Mutating a minibinder against ribosomal protein uL11

The target is large ribosomal subunit protein uL11 from Borrelia garinii subsp. bavariensis.

Target sequence: MAKKKAISWIKLQVPAAQAAPGAKIGQALGPHGVSGPQFVKEFNERTAKMDPGIVVPVIITVYSDKSFSFIVKTPPASILIKKTIGIESGSKKSNTDKVGTISKEKLMEIVKIKMPDLNAKSESAAFKIISGSARSMGVEVEK

Starting binder sequence: SEYERYMEERRERIIERLTEFIERSDGFEPDPELPAYVEARRFAEEARRLFPDDPVVQQAAGMI

The two are predicted to dock like this:
């Protein structure tokens, strides 16, 4: 009984550096025994250097000893690519053509954002992963 | 019994593996066609079948 075991998981979408203890966070965390104010404090501290207000996914793990931990994920690569090149995701499976292009420089910026979530050992490996995501959504990489 | 011990150990390994999948997920809306996501979905479906009445296994698999 000394080992803690994960017993519950919570997914939240929280604005970086701007989380507030409110009804949404309290409703999500309260039933699991997680302190909303404590989470907000730790989350805002951990995300203080991010663009304020960017919505990031958070996964909170609740343990059998009533403790919790959380990880902050980056937005999906597809979202970052669409934001960077300004494409809409409204059309599905209707295109046999590319939907846009992204420069190598802009793709590398996305790589740097995604590096903490990627299981890649180098920026070149991460670049290949993100390039693959771009290609799978019909986006060509320039130059 | 040996069977009960085997099933409990299997349950614990399954929960550990599901937790790893949950932590490696891409976040908001994972792409269901990525190979890692397909693997996670298959594992979660098997876990639900093996422990249909276990609420922890069911919730963990539901996160996938």
């Amino acid at each position: 009984m000394a080992k803690k075991k994960a017993i519950s998981w919570i997914k939240l979408q929280v604005p970086a550096a701007q989380a507030a203890p409110g009804a949404k966070i309290g409703q999500a965390l309260g039933p699991h025994g997680v302190s909303g104010p404590q989470f907000v404090k730790e989350f805002n501290e951990r995300t203080a250097k991010m663009d304020p207000g960017i919505v990031v996914p958070v996964i909170i793990t609740v343990y059998s000893d009533k403790s919790f931990s959380f990880i902050v994920k980056t937005p999906p690569a597809s979202i970052l690519i669409k934001k960077t090149i300004g494409i809409e995701s409204g059309s599905k499976k209707s295109n046999t053509d590319k939907v846009g292009t992204i420069s190598k420089e802009k793709l590398m910026e996305i790589v740097k954002i995604k590096m903490p979530d990627l299981n890649a050992k180098s920026e070149s490996a991460a670049f290949k992963i993100i390039s693959g995501s771009a290609r799978s959504m019909g986006v060509e990489v320039e130059k | 019994s040996e069977y009960e011990r085997y099933m409990e150990e299997r349950r614990e390994r399954i929960i550990e593996r599901l937790t790893e999948f949950i932590e490696r997920s891409d976040g908001f809306e994972p792409d269901p066609e990525l190979p890692a996501y397909v693997e996670a979905r298959r594992f979660a479906e098997e876990a639900r079948r093996l422990f249909p009445d276990d609420p922890v296994v069911q919730q963990a698999a539901g996160m996938i």

All structures and binding outcomes here are a model's predictions, and none has been measured in the laboratory.

The first step changes binder Arg24 to Tyr in helix 1, Asp26 to Arg in the following loop, and Gln59 to His in helix 3. The starting design has no reliable pose, so their original contacts are unknown. The predicted effect is negative. The mutant cannot be placed either, and the starting design stays.

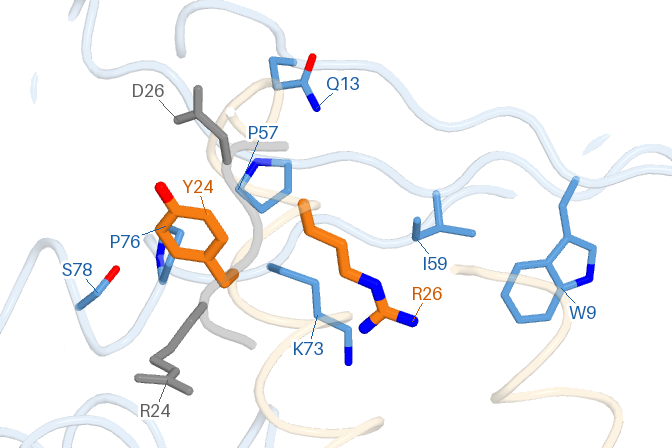
Binder Asp26 to Arg and Arg24 to Tyr near target Trp9, Ile59 and Lys73, with the old binder overlaid on the new pose, old side chains gray, new ones orange and target residues blue. Here and below, any dashes link polar atoms that lie close in one sampled model; only those that persist from model to model count as bonds in the text.

Again from the unplaced starting design, the next step changes Gly27 to Tyr in the loop, and Val56 to Phe, Gln59 to Val and Ala60 to Val in helix 3. This is predicted to be damaging. The added hydrophobic bulk yields no dependable pose.

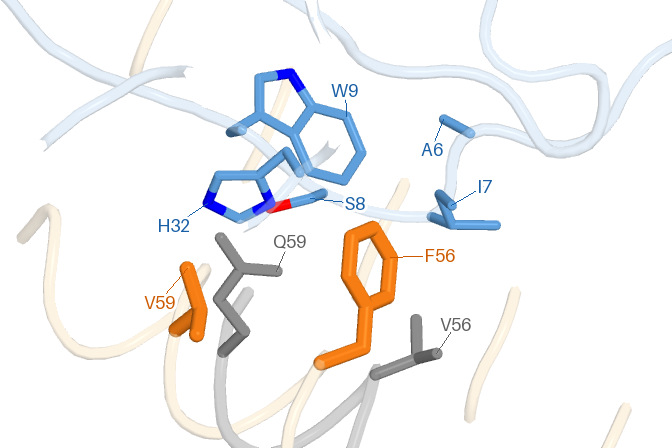
Binder Val56 to Phe and Gln59 to Val beside target Ile7, Ser8 and Trp9.

Still without known contacts, the third step combines Asp26 to Met in the loop with Gln59 to Leu, Ala60 to Trp and Met63 to Arg in helix 3. Against the start, the predicted effect is negative. The pose remains uncertain and offers no explanation.

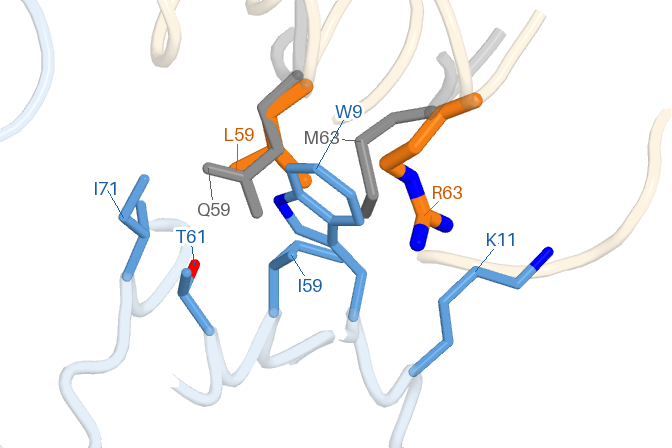
Binder Gln59 to Leu and Met63 to Arg, overlaid near target Trp9, Lys11 and Ile59.

The fourth step changes Asp31 to Asn in the loop, Leu50 to Glu in helix 2 and Gly62 to Asn in helix 3, none with a known partner. The set is predicted to be advantageous and becomes the best design so far. A credible pose emerges, yet Asn31 only grazes target Ile129, and the other two make no lasting contact. The benefit may be indirect, perhaps through the binder's conformation.

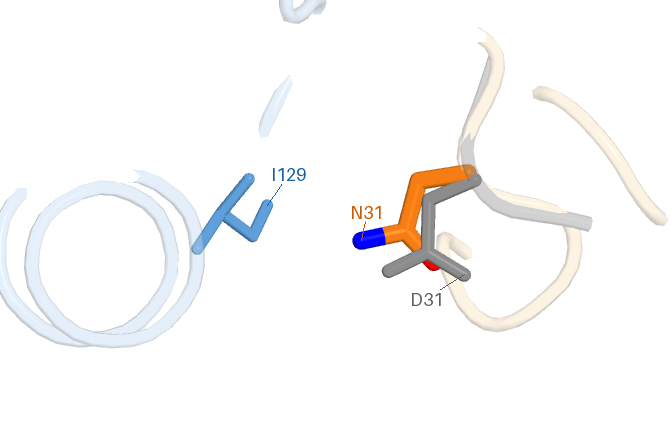
Binder Asp31 to Asn, overlaid near target Ile129.

On this new background come Arg24 to Glu and, in the loop, Phe28 to Trp and Leu34 to Tyr. Phe28 rests on target Lys11, Gln13 and Pro57, while Arg24 brushes target Lys73 and Asp117, and Leu34 target Ile129. The mutations are predicted to be tolerated, without gain, and are not kept. Tyr34 lies against target Leu118, Asn119, Ala120 and Ile129, but Trp28 leaves the phenylalanine's site, so gains and losses may cancel.

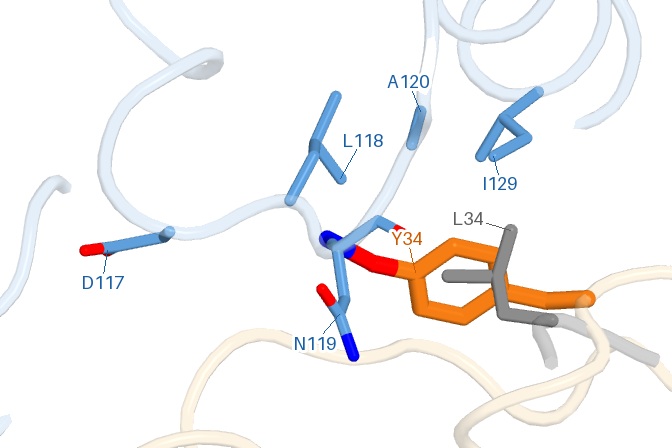
Binder Leu34 to Tyr with target Leu118, Asn119 and Ile129.

The next step pairs Ser25 to Gln in the loop with Ala60 to Leu. Ser25 lightly touches target Ile59 and Lys73, and Ala60 sits against target Trp9. The predicted effect is strongly negative, and the binder loses its defined pose. Either larger side chain could crowd the interface.

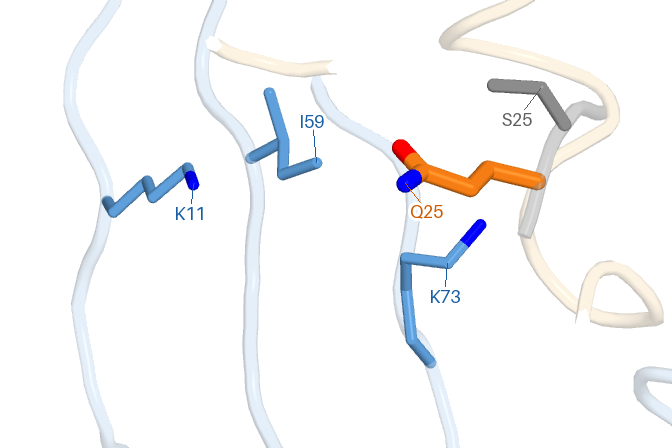
Binder Ser25 to Gln near target Lys11, Ile59 and Lys73.

The seventh step tries Ile22 to Met in helix 1, with Ser25 to Gly, Phe28 to Asp and Leu34 to Asp. Ile22 leans on target Trp9 and Ile59, and the loop residues have the contacts already described. The predicted effect is neutral, leaving the best design so far unchanged. In a shifted pose, the backbones of Met22 and Gly25 hydrogen-bond to target Lys73 and Asp117, respectively, and Asp28 pairs with target Lys114. Binder Glu12 and Asp26 lose their salt bridges, which may offset these gains.

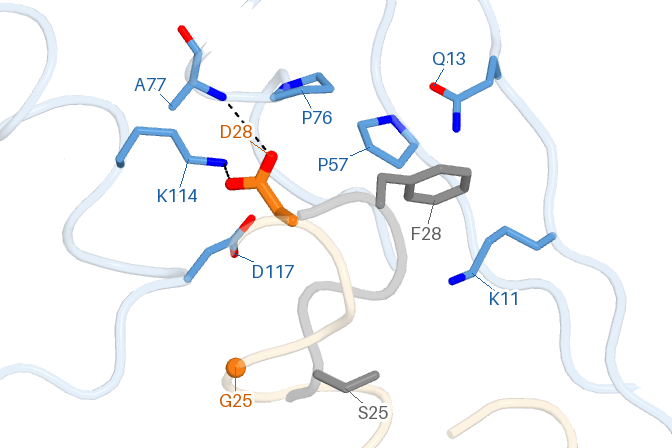
Binder Phe28 to Asp and Ser25 to Gly with target Pro76, Lys114 and Asp117.

Next come Phe28 to Leu, Leu34 to Val, Gln59 to Arg and Met63 to Glu. In helix 3, Gln59 contacts target Ser8 and the Trp9 backbone, and Met63 lies across target Trp9 and Lys11. The combination is predicted to be damaging. Glu63 forms a salt bridge with target Lys11, but the pose moves, Leu28 abandons the site by target Pro57, and binder Ile15 leaves target Trp9. New charge pairs apparently do not repay the lost packing.

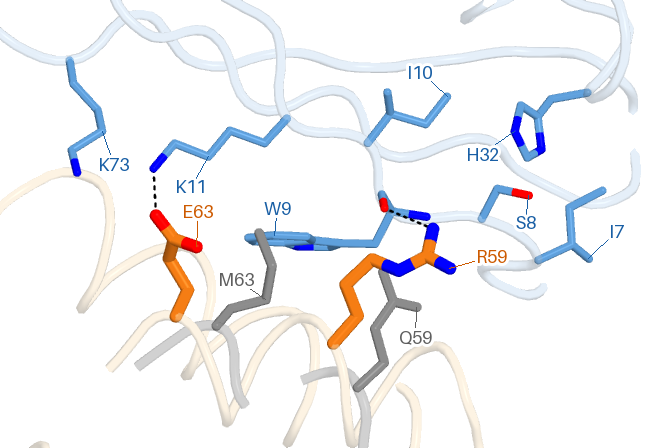
Binder Met63 to Glu and Gln59 to Arg beside target Ser8, Trp9 and Lys11.

The ninth step changes Gly27 to Val and Leu34 to Asp, which only skim target Lys11 and Ile129, respectively. The predicted effect is positive, and both are carried forward. Val27 packs against target Lys11 and hydrogen-bonds to it through its own backbone, Asp34 meets target Ile129, and binder Phe28 reaches target Ile59. Branched valine may steady a loop that glycine leaves flexible, although neither mutation is tested alone.

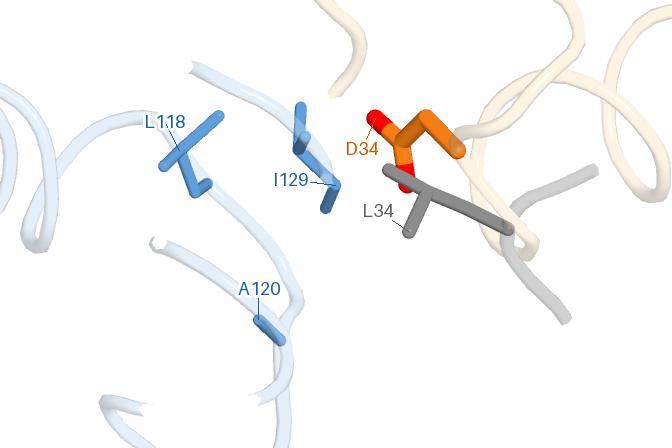
Binder Leu34 to Asp with target Leu118, Ala120 and Ile129.

The following step makes Val27 to Trp, Phe28 to Val, Glu29 to Trp and Met63 to Leu. Glu29, in the loop, rests on target Pro76 and hydrogen-bonds to target Ala77 and Ser78, while the other three all touch target Lys11. This is predicted to be severely damaging, and no trustworthy pose survives. Reshaping three adjacent contact residues and removing a carboxylate probably spoils the loop's fit.

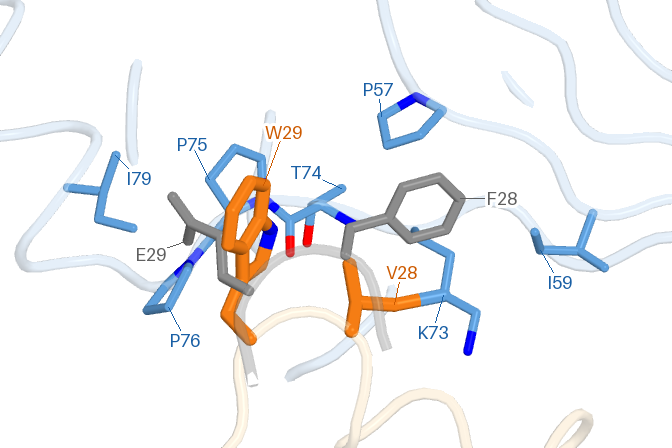
Binder Phe28 to Val and Glu29 to Trp near target Pro57, Ile59 and Pro76.

The eleventh step combines Ile22 to Met, Ser25 to Gly, Asp34 to Asn and, in helix 2, Ala36 to Tyr. On the target, Ile22 contacts Trp9 and Ile59, Ser25 grazes Lys73, Asp34 meets Ile129, and Ala36 meets Asn119. The set is predicted to be highly advantageous and becomes the best design so far.

Met22 keeps the packing, and its backbone and that of Gly25 both hydrogen-bond to target Lys73. Asn34 bonds to the backbone of target Leu118, and Tyr36 lies against target Asn119. Binder Asp26 gains a salt bridge with target Lys114 and a backbone bond with target Asp117. Glycine may let the loop turn more closely against the target, and asparagine can donate a hydrogen bond where aspartate cannot. Met22 and Gly25 also appear in the neutral seventh step, so any benefit from them seems to depend on their neighbors.

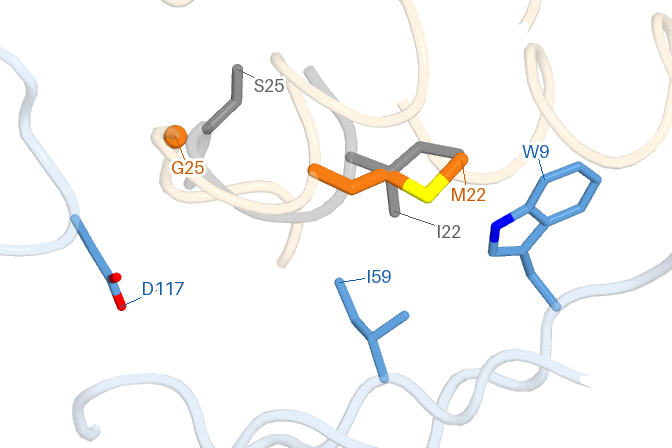
Binder Ile22 to Met and Ser25 to Gly with target Trp9, Ile59 and Asp117.

From there, a step makes Arg24 to Lys and Met63 to Leu. Arg24 brushes target Lys73 and Pro116 through Asn119, and Met63 covers target Trp9, Lys11 and Ile59. The predicted effect is negative. Lys24 behaves much like arginine, while Leu63 no longer reaches target Ile59 and binder Asp26 stops packing against target Asp117. Branched leucine may fit less well than the longer, flexible methionine.

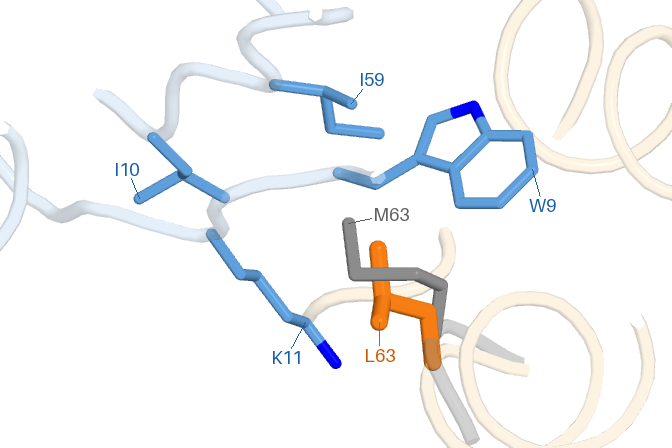
Binder Met63 to Leu beside target Trp9, Lys11 and Ile59.

The thirteenth step changes Met22 to Phe, Phe28 to Trp, Pro35 to Val and Tyr36 to Ser. The first two share target Ile59, while in helix 2 Pro35 skims target Ile129 and Tyr36 rests on target Asn119. Together they are predicted to be very damaging. The larger rings retain much of the packing and Ser36 bonds to target Asn119, but binder positions 22, 25 and 27 lose their backbone hydrogen bonds. The extra bulk may push the loop out of position.

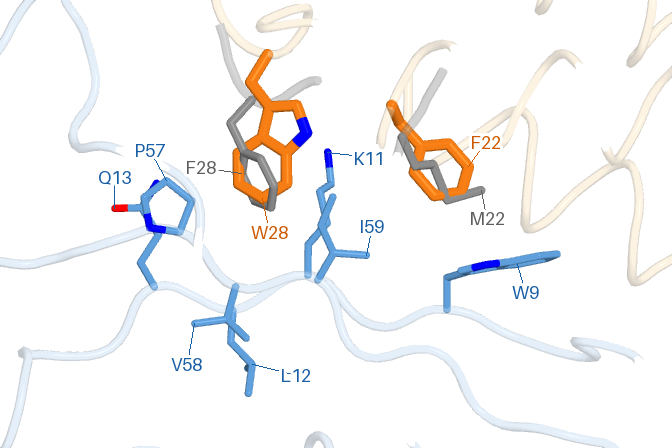
Binder Phe28 to Trp and Met22 to Phe with target Trp9, Lys11, Pro57 and Ile59.

Two loop mutations follow, Glu29 to Leu and Asn31 to Tyr. Glu29 hydrogen-bonds to target Ala77 and Ser78, and Asn31 now bonds to target Ser133. A strongly negative effect is predicted. Leu29 merely rests on target Ala77, Tyr31 finds no stable partner, and the salt bridges to target Lys5 and Lys114 disappear. A carboxylate suits the exposed backbone amides at the start of a target helix, which leucine cannot satisfy, and this likely contributes.

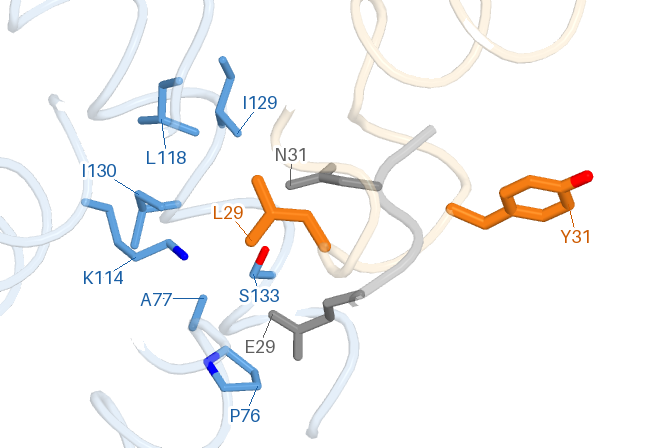
Binder Glu29 to Leu and Asn31 to Tyr near target Pro76, Ala77 and Ser133.

Another step joins Arg24 to Lys, at the interface's edge, with Val56 to Ile, where valine touches target Ile7 and Trp9. The pair is predicted to be tolerated but brings no improvement and is not retained. Both residues keep their partners, as expected of conservative replacements. This points to Leu63 as the likelier cause of the twelfth step's loss.

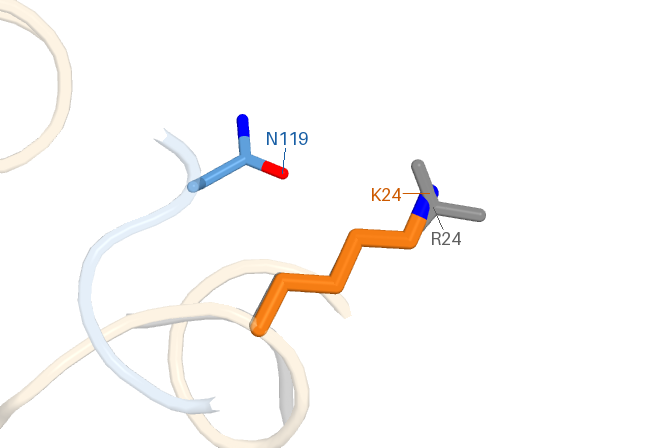
Binder Arg24 to Lys near target Asn119.

The sixteenth step repeats Arg24 to Lys and Met63 to Leu, adding Glu29 to Asp, at the contact with target Ala77 and Ser78, and Ala40 to Ser, a helix 2 position with no steady partner. The predicted effect is negative. The shorter Asp29 pairs with target Lys114 but loses target Ser78, and binder Val27 loses its bond to target Lys11. Leu63 does reach target Ile59 here, so that contact alone cannot explain leucine's poor showing.

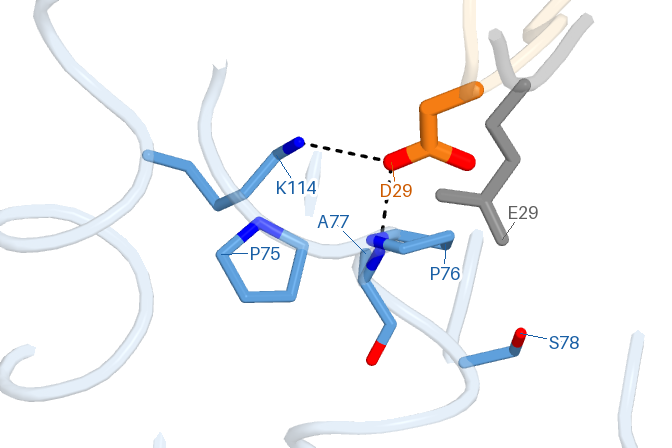
Binder Glu29 to Asp with target Ala77, Ser78 and Lys114.

The next step makes Phe21 to Lys in helix 1, Arg24 to Lys, Asn34 to Asp and Tyr36 to Ala. Phe21 has no lasting target contact, whereas Asn34 bonds to target Leu118 and Tyr36 lies on target Asn119. The set is predicted to be severely damaging. Asp34 loses the hydrogen bond, and binder Asp26 lets go of target Lys114 and Asp117. Reverting positions 34 and 36 plausibly loosens the loop, though Lys21 might also disturb the binder's fold.

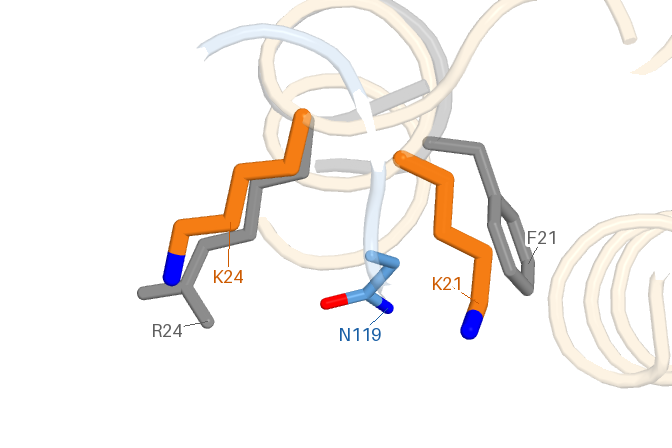
Binder Arg24 to Lys and Phe21 to Lys with target Asn119.

The best design overall comes from the eleventh step and is predicted to bind far better than the start. It carries Ile22 to Met, Ser25 to Gly, Gly27 to Val, Asp31 to Asn, Leu34 to Asn, Ala36 to Tyr, Leu50 to Glu and Gly62 to Asn.

Final binder sequence: SEYERYMEERRERIIERLTEFMERGDVFEPNPENPYYVEARRFAEEARREFPDDPVVQQAANMI

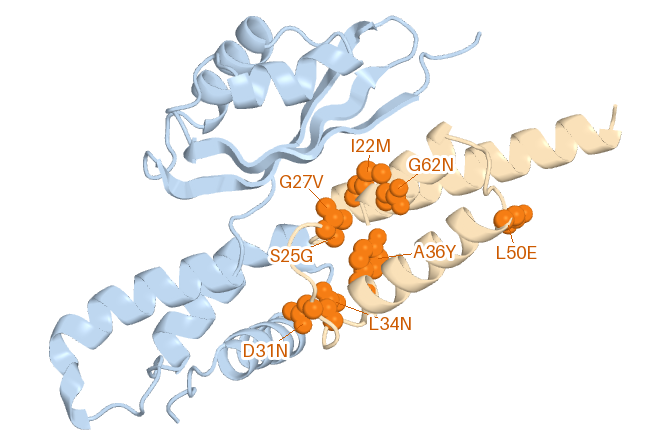
The whole final complex, with the target pale blue, the binder pale orange and side chains that differ from the start as orange spheres.

The predictions favor a binder that covers the target's strands around Trp9, Lys11, Pro57 and Ile59 with well-fitted nonpolar side chains: Ile15 and Met22 from helix 1, Val27 and Phe28 from the loop, and Val56, Ala60 and Met63 from helix 3. Beside this patch they favor precise polar contacts. Binder Glu12 and Asp26 pair with target Lys5 and Lys114, the backbone around Gly25 meets target Lys73, and Glu29 caps the target helix at Ala77 and Ser78. Neutral amides at binder positions 31 and 34 bond to target Ser133 and Leu118, and Tyr36 rests on target Asn119.

The predictions disfavor combinations that put hydrophobic residues at binder position 29, enlarge positions 25 and 60, replace Met63, or remove Asn34 and Tyr36, and no replacement of Phe28 comes with a gain. Because the mutations come in groups, these preferences are firmer for the combinations than for any single residue.